# Tuning an antibody Fv against Cmr5

A helical tyrosine, with a run of polar and charged residues just after it, is the landmark of this site on Cmr5, a CRISPR type III-B/RAMP module-associated protein from a Candidatus Bathyarchaeota archaeon. All structures and binding outcomes here are computed, not measured.

Target: MSPKKTGENGDKIPVSKSLLNGFFQLILERRLSEAERSLEEIETKIRAEGLNEFNRGFIRALKGILLMHRSNDQYVFLSSLNPNNIDALRKYYQEFTRDAGNMLHGDYDRGYFLAMAKYIYFMLKHAESSRKMGYHLY

Starting Fv: VH: EVKLVESGGGLVAPGGSLKLSCAASGFTVSSSIMSWVRQTPEKRLEWVAYIDNVEGEKYYPDTVKGRFTISRDNAKNTLYLQMSSLKSEDTAIYYCIRGASAMDYWGQGTTLTVSS VL: DVLMTQTPLSLPVSLGDQASISCRSSQTLLVLRGYNILEWYLQKPGQSPKLLIYRASNRASGVPDRFSGSGSGTDFTLKISRVEAEDLGVYYCFQAAHIPHTFGGGTKLEIK

Computed backbone of the complex, before any changes:
């Protein structure tokens, strides 16, 4: 068993990359009822490994992403993201990763910023792929 | 206690290669952004690389891009800088750092000298 | 690349004086999320640099309140209200708003 360190036990999200990206794909495709069921599965897996402040923040960000697509009033920043603006997405990815990797932040905030960075990275990579094939993400 | 200890510096001929190591303790390198910054003999500070803790993206200035590679070994809690095609202007003290901004912990540095 | 210009290069002071160091960037350091990624570091002789100020105006842990940072966009200032002997060394400004990340050339704070 590894020694306890600040950020070590709290920085792991016990959810596969494919499950998380599946949720983001459903969001991107605006399949929101399926995205909600996917989020419930993600939350169940995280809770099974024990809830802490880091993964509470992570879950909070994922819930915020889903809520923004059902209502625009709560997350004005997220509604201003253009999924086709590669330069802006790249800069936002860098900004959120600086905050997710910033040990001056508490665990809840770092978990929140991690989830945001992963969502923006997903959008960035899809925008880059779509630009090469000559069509845009929706 | 957070601690960063660099090693692997030395004297190298131009065109040579060298790998720097940084042993971290008191935190997990995979949980934070990790950077290398160098200080030239003229006391200028120059950012060299960082690797992020989200998707592992790596960033370099043009002066070292293609010659230097930052990496980490999470099992050993260690950061690396692989350097090749070394030039005299790479002569510097190399610092291992936690963060890419808000760089709150710096190692003691390890010295690379590139000379004929 | 973002050029970071510090003035003065050398700042001789008496203990107890107020000191002011300027840093100007060739591009705005205000990022899309609405804050400036401008930082100040102090390097004392024989030591690694230490973080003093981040996001233009926030003091790092353990930094005395006689240090203050201000500015936005391209024009930034570090002030020391009463210089003490432990404040002597070289001050560097640093930006991480743009890749490549860049440092200023340094300002040496020294006794008259």
């Amino acid at each position: 068993m590894s020694p306890k360190k600040t950020g070590e036990n709290g920085d792991k999200i016990p959810v596969s990359k494919s499950l998380l990206n599946g949720f983001f794909q459903l969001i991107l495709e605006r399949r929101l009822s399926e995205a909600e069921r996917s989020l419930e599965e993600i939350e169940t897996k995280i809770r099974a490994e024990g809830l802490n402040e880091f993964n509470r923040g992570f879950i909070r960000a994922l819930k915020g992403i889903l809520l923004m697509h059902r209502s625009n009033d709560q997350y004005v920043f997220l509604s201003s993201l253009n999924p086709n603006n590669i330069d802006a997405l790249r800069k936002y990815y860098q900004e959120f990763t600086r905050d997710a990797g910033n040990m001056l932040h508490g665990d809840y905030d770092r978990g929140y910023f991690l989830a945001m960075a992963k969502y923006i990275y997903f959008m960035l990579k899809h925008a880059e792929s779509s630009r090469k094939m000559g069509y845009h993400l929706y | 206690e957070v601690k960063l200890v660099e090693s692997g510096g030395g004297l190298v001929a131009p065109g040579g290669s060298l790998k720097l190591s940084c042993a971290a303790s008191g935190f997990t390198v995979s949980s934070s952004i990790m950077s290398w910054v160098r200080q030239t003999p003229e006391k200028r500070l120059e950012w060299v690389a960082y690797i992020d803790n989200v998707e592992g993206e790596k960033y370099y200035p043009d002066t070292v891009k293609g010659r230097f590679t930052i990496s980490r070994d999470n099992a050993k809690n260690t950061l690396y800088l692989q350097m090749s095609s070394l030039k005299s202007e790479d002569t510097a003290i190399y610092y291992c750092i936690r963060g890419a901004s808000a760089m709150d912990y710096w190692g003691q540095g390890t010295t690379l000298t590139v000379s004929s | 690349d973002v050029l970071m210009t510090q003035t003065p290069l050398s700042l001789p002071v008496s203990l107890g004086d107020q000191a002011s160091i300027s840093c100007r960037s060739s591009q705005t350091l205000l990022v899309l999320r609405g804050y400036n990624i401008l930082e100040w570091y102090l390097q004392k002789p024989g030591q690694s640099p230490k973080l003093l100020i981040y996001r233009a105006s926030n003091r790092a842990s353990g930094v005395p309140d006689r240090f203050s940072g201000s500015g936005s966009g391209t024009d930034f200032t570090l002030k020391i209200s009463r210089v003490e002997a432990e404040d002597l060394g070289v001050y560097y400004c640093f930006q991480a708003a743009h890749i490549p990340h860049t440092f200023g050339g340094g300002t040496k704070l020294e006794i008259k």

Binder residues carry HC (heavy chain) or LC (light chain), and residues without a prefix are the target's. Numbering is sequential along each chain. Each step edits the parent, meaning the best design so far.

## Step 1: CDR-H2 and CDR-L1

The HC N53D/HC V54E/LC R33N variant is predicted to bind far less tightly than the parent. It has no reliable pose, so only the old contacts can guide us. HC N53 is marginal, but HC V54 nestles among Y93, T97, L114, A117 and K118, a largely nonpolar spot where a carboxylate is probably costly. LC R33 lies against Y92, E95 and F96 and pairs with D99, a reach and charge that asparagine lacks.

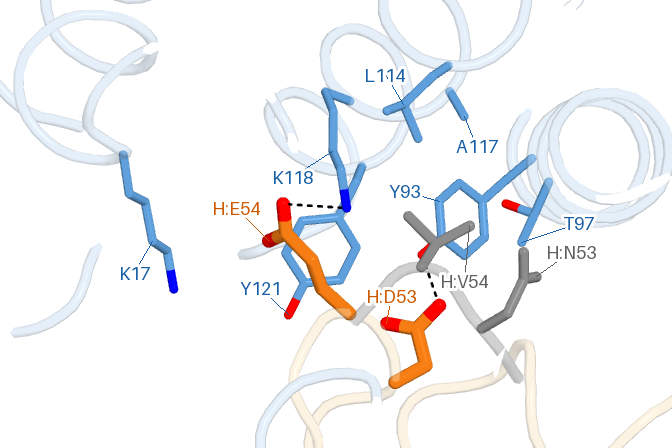
HC V54E and HC N53D near Y93, T97 and L114, with old side chains gray, new ones orange and target residues blue. Here and below, any dashes link polar atoms that lie close in one sampled model; the discussion ignores those that don't recur across predictions.

## Step 2: CDR-H2 and CDR-L3

Predicted binding verdict on HC Y59Q/LC A96E: steady. LC A96 offers R98 only a backbone hydrogen bond; glutamate keeps it, adds a salt bridge to R98 and bonds to Q94 through its backbone. Meanwhile HC Q59 gives up the tyrosine's contact with Q94, and LC Y35 loses D99. Gains and losses may simply cancel.

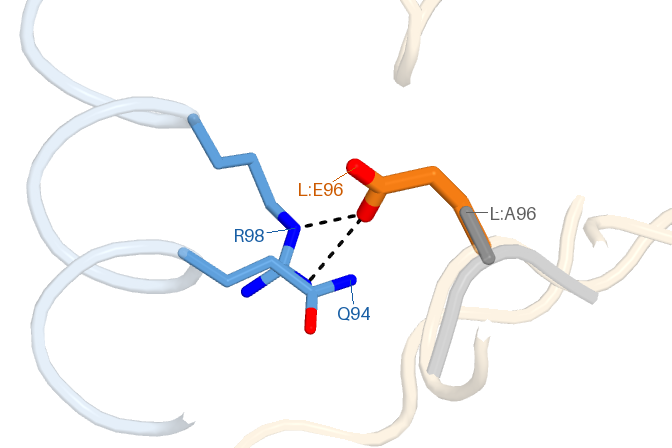
LC A96E beside Q94 and R98.

## Step 3: CDR-H1 and CDR-H2

Next comes HC S31H/HC D52E, which leaves modelled binding essentially unaffected. HC H31 keeps the serine's hydrogen bond to D11 and also reaches E8 and the G7 backbone. HC E52, like the aspartate, bonds to Y93 and touches T97, so a longer acid seems acceptable, although HC E55 and HC E57 each lose some contact with Y93.

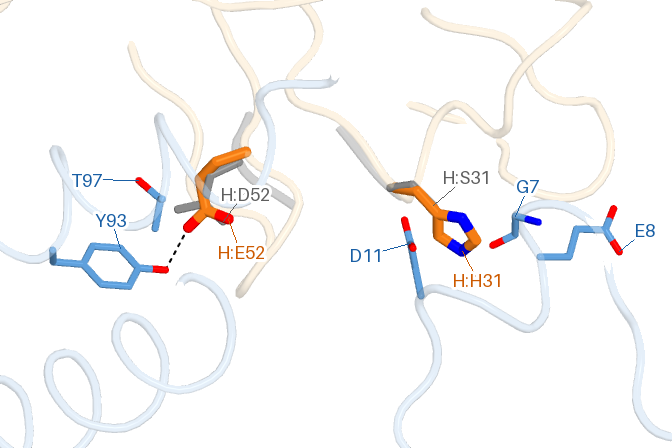
HC S31H and HC D52E with G7, E8, D11, Y93 and T97.

## Step 4: CDR-H1, CDR-H2 and CDR-L3

My read on HC S31D/HC E55V/LC I99M: probably a loss in predicted affinity. HC D31 replaces a hydrogen bond to D11 with a like charge beside it. HC V55 still touches Y121 but forfeits the glutamate's salt bridges to K17 and K118 and its hold on Y93. LC M99 only grazes Q94, where isoleucine rested. The charge changes are my main suspects.

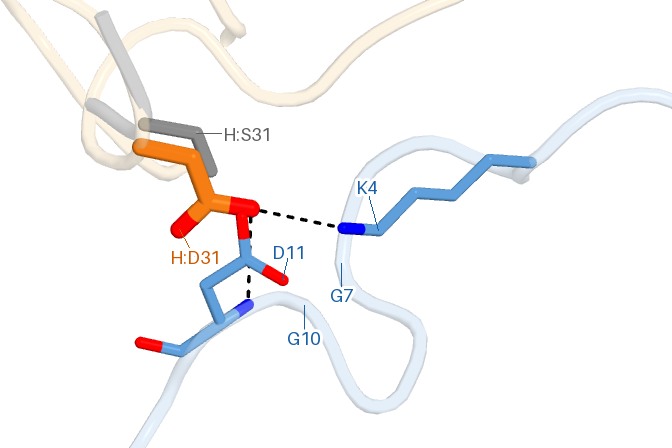
HC S31D near G7, G10 and D11.

## Step 5: CDR-H2 and CDR-L1

Once HC Y50W/HC E57D/LC R33Q is made, the predicted interaction is badly undermined. HC 50 is marginal with either ring. HC E57 lies against Y93 and hydrogen-bonds to Y121, whereas the shorter aspartate hardly reaches them, and neighboring HC D52 and HC E55 also loosen on Y93. LC Q33 bonds to E95 and still touches F96, but loses Y92 and the D99 salt bridge. Either weakened patch could explain the drop.

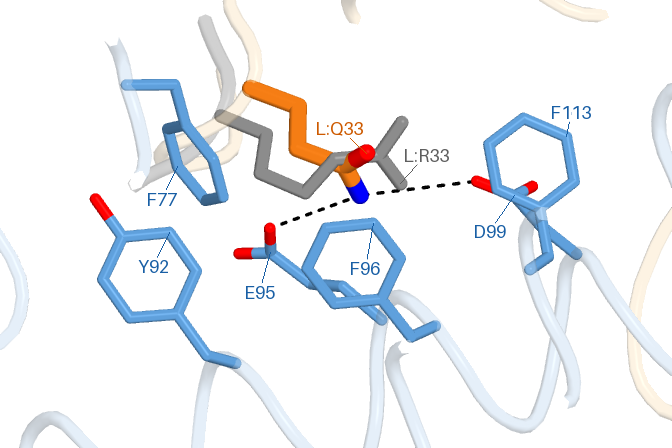
LC R33Q among Y92, E95, F96 and D99.

## Step 6: CDR-H1 and CDR-H2

The HC S32D/HC Y50R variant is expected to bind less tightly than the parent. HC D32 touches M103 as serine did, and HC R50 gains a hydrogen bond to Q94. However, HC S31 lets go of D11 and HC I33 shifts from R98 to T97. An acid against methionine may be unfavorable, but the contacts give no clear cause.

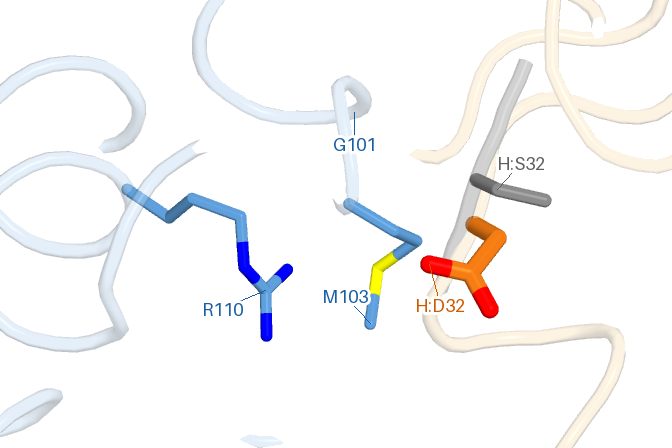
HC S32D near G101, M103 and R110.

## Step 7: CDR-H2 and CDR-L1

Computed binding verdict on HC E57D/HC Y59H/LC V31H: much worse. LC H31 adds a hydrogen bond to E95, which valine merely touched, while HC H59 loses Q94. HC D57 again falls short of Y93 and Y121, and its neighbors loosen on Y93 just as in step 5. That repetition, with different companion edits, suggests the glutamate's extra methylene matters.

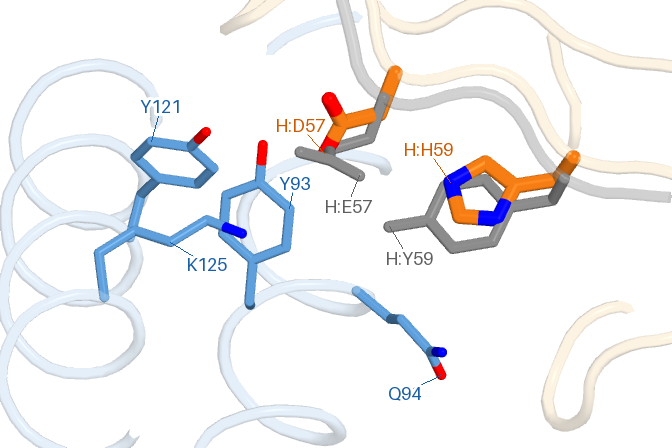
HC E57D and HC Y59H facing Y93, Q94, Y121 and K125.

## Step 8: CDR-H2 and CDR-L1

Here we have HC E57R/HC Y59Q/LC L32T. Predicted binding is sharply diminished, and no trustworthy pose emerges. HC Y59Q was tolerated in step 2, which points toward the other edits. Arginine at HC 57 would put positive charge near K125, and threonine at LC 32 offers Y92 less nonpolar surface than leucine does.

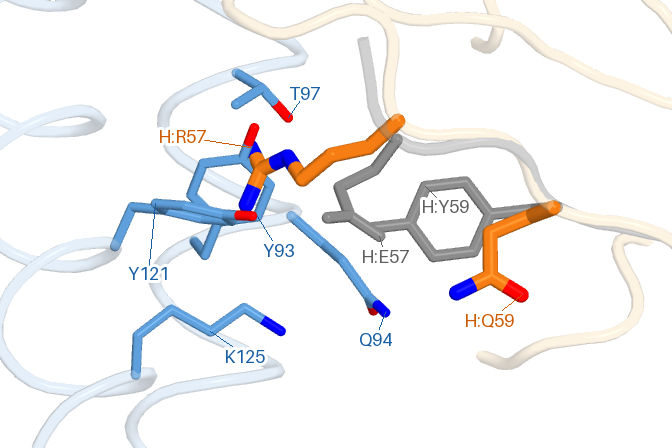
HC E57R and HC Y59Q laid onto the parent's pose, near Y93, Q94, Y121 and K125.

## Step 9: CDR-H1, CDR-L1 and the light framework

My read on HC I33S/LC R33F/LC Y54L: probably no real difference in predicted affinity. LC F33 keeps contact with E95 and F96 but loses Y92 and D99, and LC L54 slips away from L104. HC S33 leaves R98 and forms a backbone hydrogen bond with G101, while HC S32 and HC N53 also bond to that stretch of target backbone. These new bonds may offset the light-chain losses.

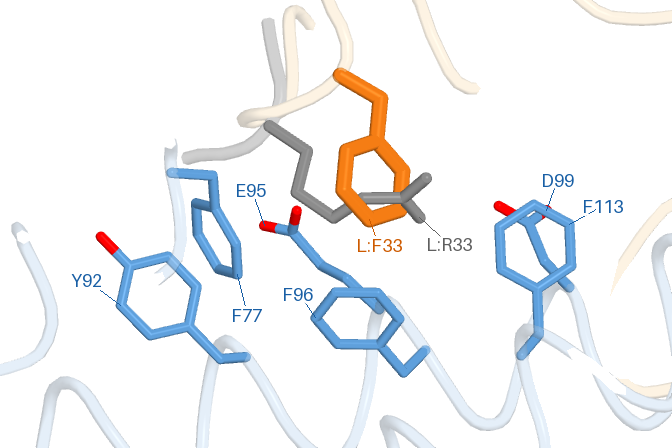
LC R33F beside Y92, E95, F96 and D99.

## Step 10: CDR-L1

With LC L32I/LC Y35T in place, the modelled interaction stays about as it is in the parent. LC I32 reproduces leucine's contact with Y92 and its backbone bond to E95. The short LC T35 drops the tyrosine's hydrogen bond to D99, and LC R55 loses its salt bridge there too. D99 apparently does not need all its partners.

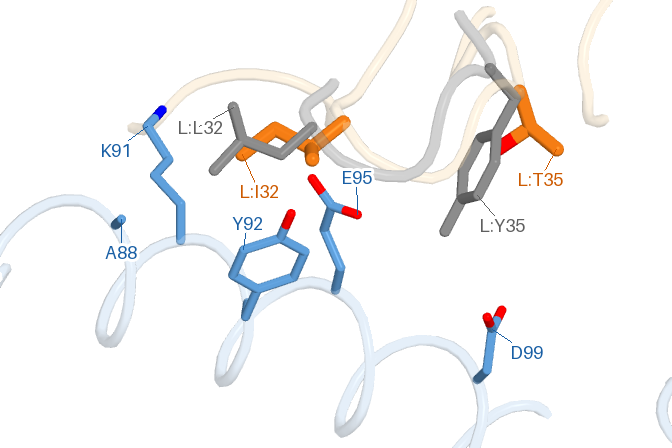
LC L32I and LC Y35T near Y92, E95 and D99.

## Step 11: CDR-H3

The HC R98K/HC D104N variant is predicted to bind about as tightly as the parent. HC K98 only brushes M103, where arginine lay against it, and HC N104 loses the aspartate's faint touch on L104. HC S31 and HC S32 also release D11 and M103, so these loop contacts look peripheral.

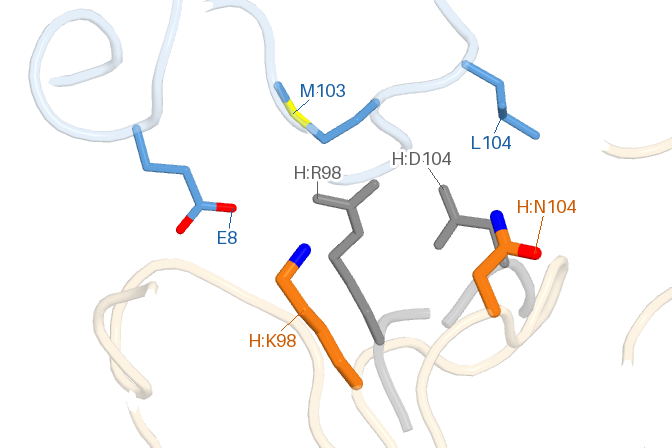
HC R98K and HC D104N near E8, M103 and L104.

## Step 12: CDR-H2 and CDR-L3

Predicted binding verdict on HC N53Q/LC H98D: improved. HC N53 only skims the target, but the longer glutamine hydrogen-bonds to the T97 backbone. LC H98 has no stable partner, while aspartate forms a salt bridge with K91. HC E57 also picks up K125, though the CDR-H1 contacts with D11 and M103 lapse. Both edits put nearly idle positions to work, so either could be responsible. This variant becomes the parent.

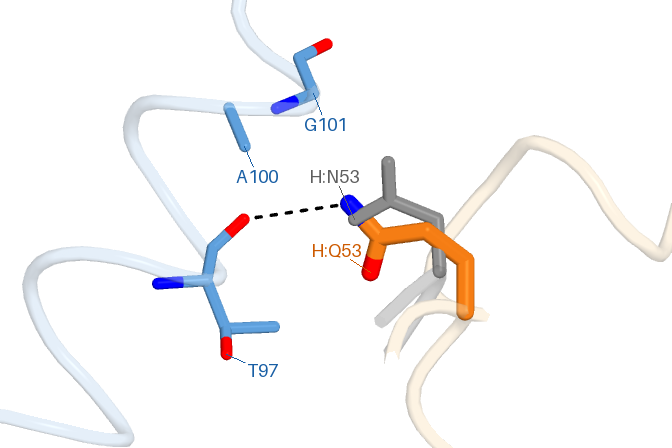
HC N53Q beside T97, A100 and G101.

## Step 13: CDR-H1, CDR-L1 and CDR-L3

Now take HC I33V/LC V31S/LC H101L, which enhances computed binding. The smaller HC V33 sits against R98 instead of T97, HC Y50 gains a hydrogen bond to R98, and CDR-H1 meets E8 and D11. LC S31 largely withdraws from E95, as do the backbone bonds from LC L32 and LC R33. LC 101 has no lasting target contact before or after. A better fit around R98 is plausible, though no edit is isolated. All three carry into the new parent.

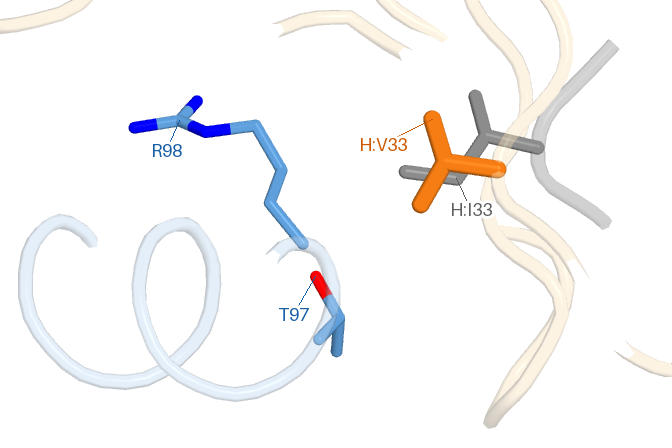
HC I33V next to T97 and R98.

## Step 14: CDR-H2 and CDR-L1

My read on HC Q53W/HC E57L/LC R33F: probably a large loss in predicted affinity. HC W53 trades the T97 backbone bond for contact with F54, A100, G101 and L114. HC L57 keeps Y93 but loses Y121. LC F33 retains F77, Y92 and F96, but not the salt bridges that arginine now makes with both E95 and D99. Nonpolar contact seems a poor substitute for these polar bonds, although LC R33F was tolerated in the different setting of step 9.

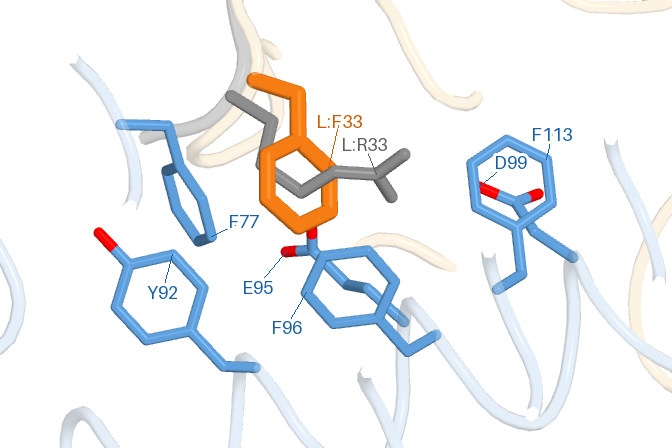
LC R33F among F77, Y92, E95, F96 and D99.

## Step 15: CDR-H1 and CDR-L1

Once HC T28Y/HC S31H/LC R33W is made, the predicted interaction weakens. HC Y28 and HC H31 still touch E8 and D11 respectively, but both lose the smaller residues' hydrogen bonds to the G7 backbone. LC W33 contacts F77 and F96 while giving up Y92 and the salt bridges. HC S31H was tolerated in step 3, so I lean toward the lost arginine as the cause.

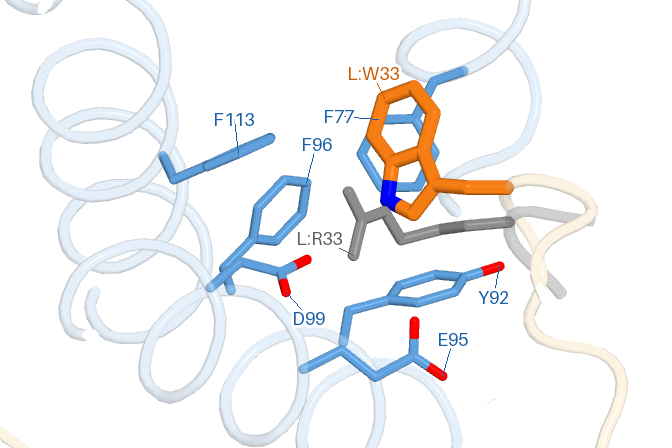
LC R33W near F77, E95, F96 and D99.

## Step 16: CDR-H1 and CDR-L1

The HC T28S/LC I37M variant is expected to bind about as tightly as the parent. HC S28 loses most of the threonine's contact with G7 and E8, and LC M37 leaves E95, while HC S31 regains a hydrogen bond to D11. Neither lost contact looks essential.

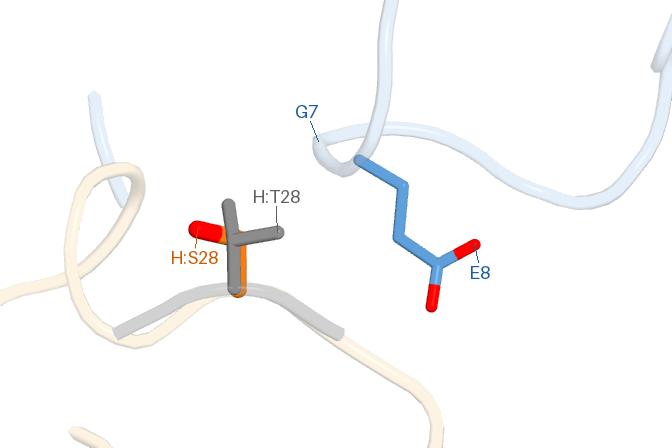
HC T28S beside G7 and E8.

## Step 17: CDR-H2 and CDR-L1

Modelled binding verdict on HC D52K/LC Y35R: much worse, with no dependable pose. LC Y35 has no stable contact in this parent, whereas HC D52 hydrogen-bonds to Y93 and touches T97. Glutamate preserved that role in step 3, but lysine cannot accept a hydrogen bond and reverses the charge. It is the likelier culprit, though the new arginine could contribute.

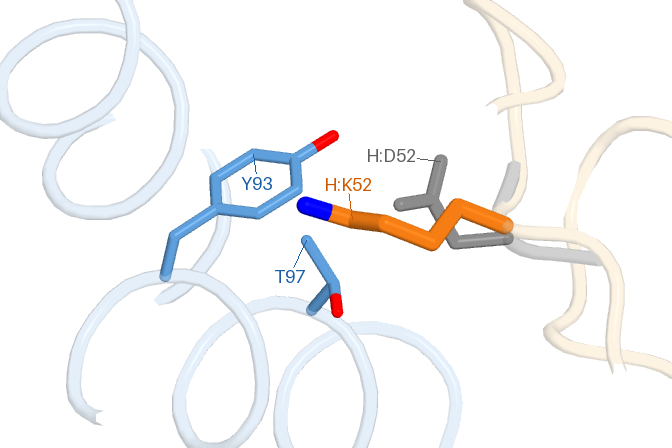
HC D52K laid onto the parent's pose, with Y93 and T97.

## The resulting design

The best design is the step 13 variant, carrying HC I33V/HC N53Q/LC V31S/LC H98D/LC H101L. It is predicted to bind far better than the starting Fv, with a confidently modelled interface.

Final Fv: VH: EVKLVESGGGLVAPGGSLKLSCAASGFTVSSSVMSWVRQTPEKRLEWVAYIDQVEGEKYYPDTVKGRFTISRDNAKNTLYLQMSSLKSEDTAIYYCIRGASAMDYWGQGTTLTVSS VL: DVLMTQTPLSLPVSLGDQASISCRSSQTLLSLRGYNILEWYLQKPGQSPKLLIYRASNRASGVPDRFSGSGSGTDFTLKISRVEAEDLGVYYCFQAADIPLTFGGGTKLEIK

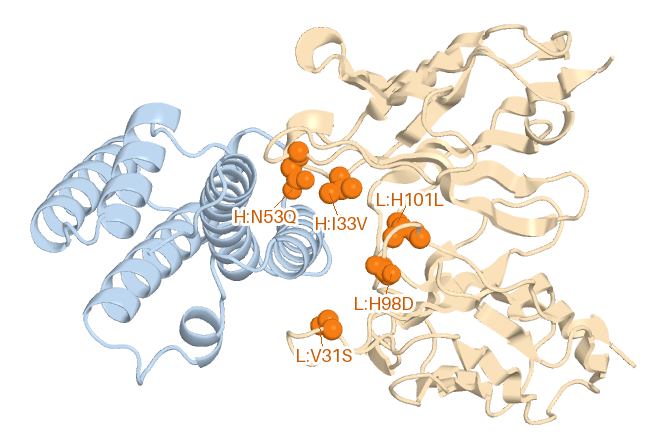
The final complex, with the target pale blue, the binder pale orange and side chains that differ from the start as orange spheres.

## What this target wants

The predictions favor an acidic CDR-H2 around Y93: an acid at HC 52, glutamate at HC 55 toward K17, and glutamate at HC 57 to reach Y121. Every variant that replaces HC E57 fares far worse, though always alongside other edits. Nonpolar valine at HC 54 suits the patch by L114 and A117.

On the light chain, they favor leucine or isoleucine at LC 32 against Y92, and arginine at LC 33, which can both lie along aromatics and pair with E95 and D99. The predicted gains come with glutamine at HC 53 for the T97 backbone, aspartate at LC 98 for K91 and valine at HC 33 beside R98, none tested alone.

Contacts with the G7 and M103 loops seem more forgiving. The models argue against positive charge at HC 52 or HC 57, a shorter acid at HC 57, an acid at HC 54 or facing D11, and trading established polar bonds for nonpolar bulk without compensation elsewhere.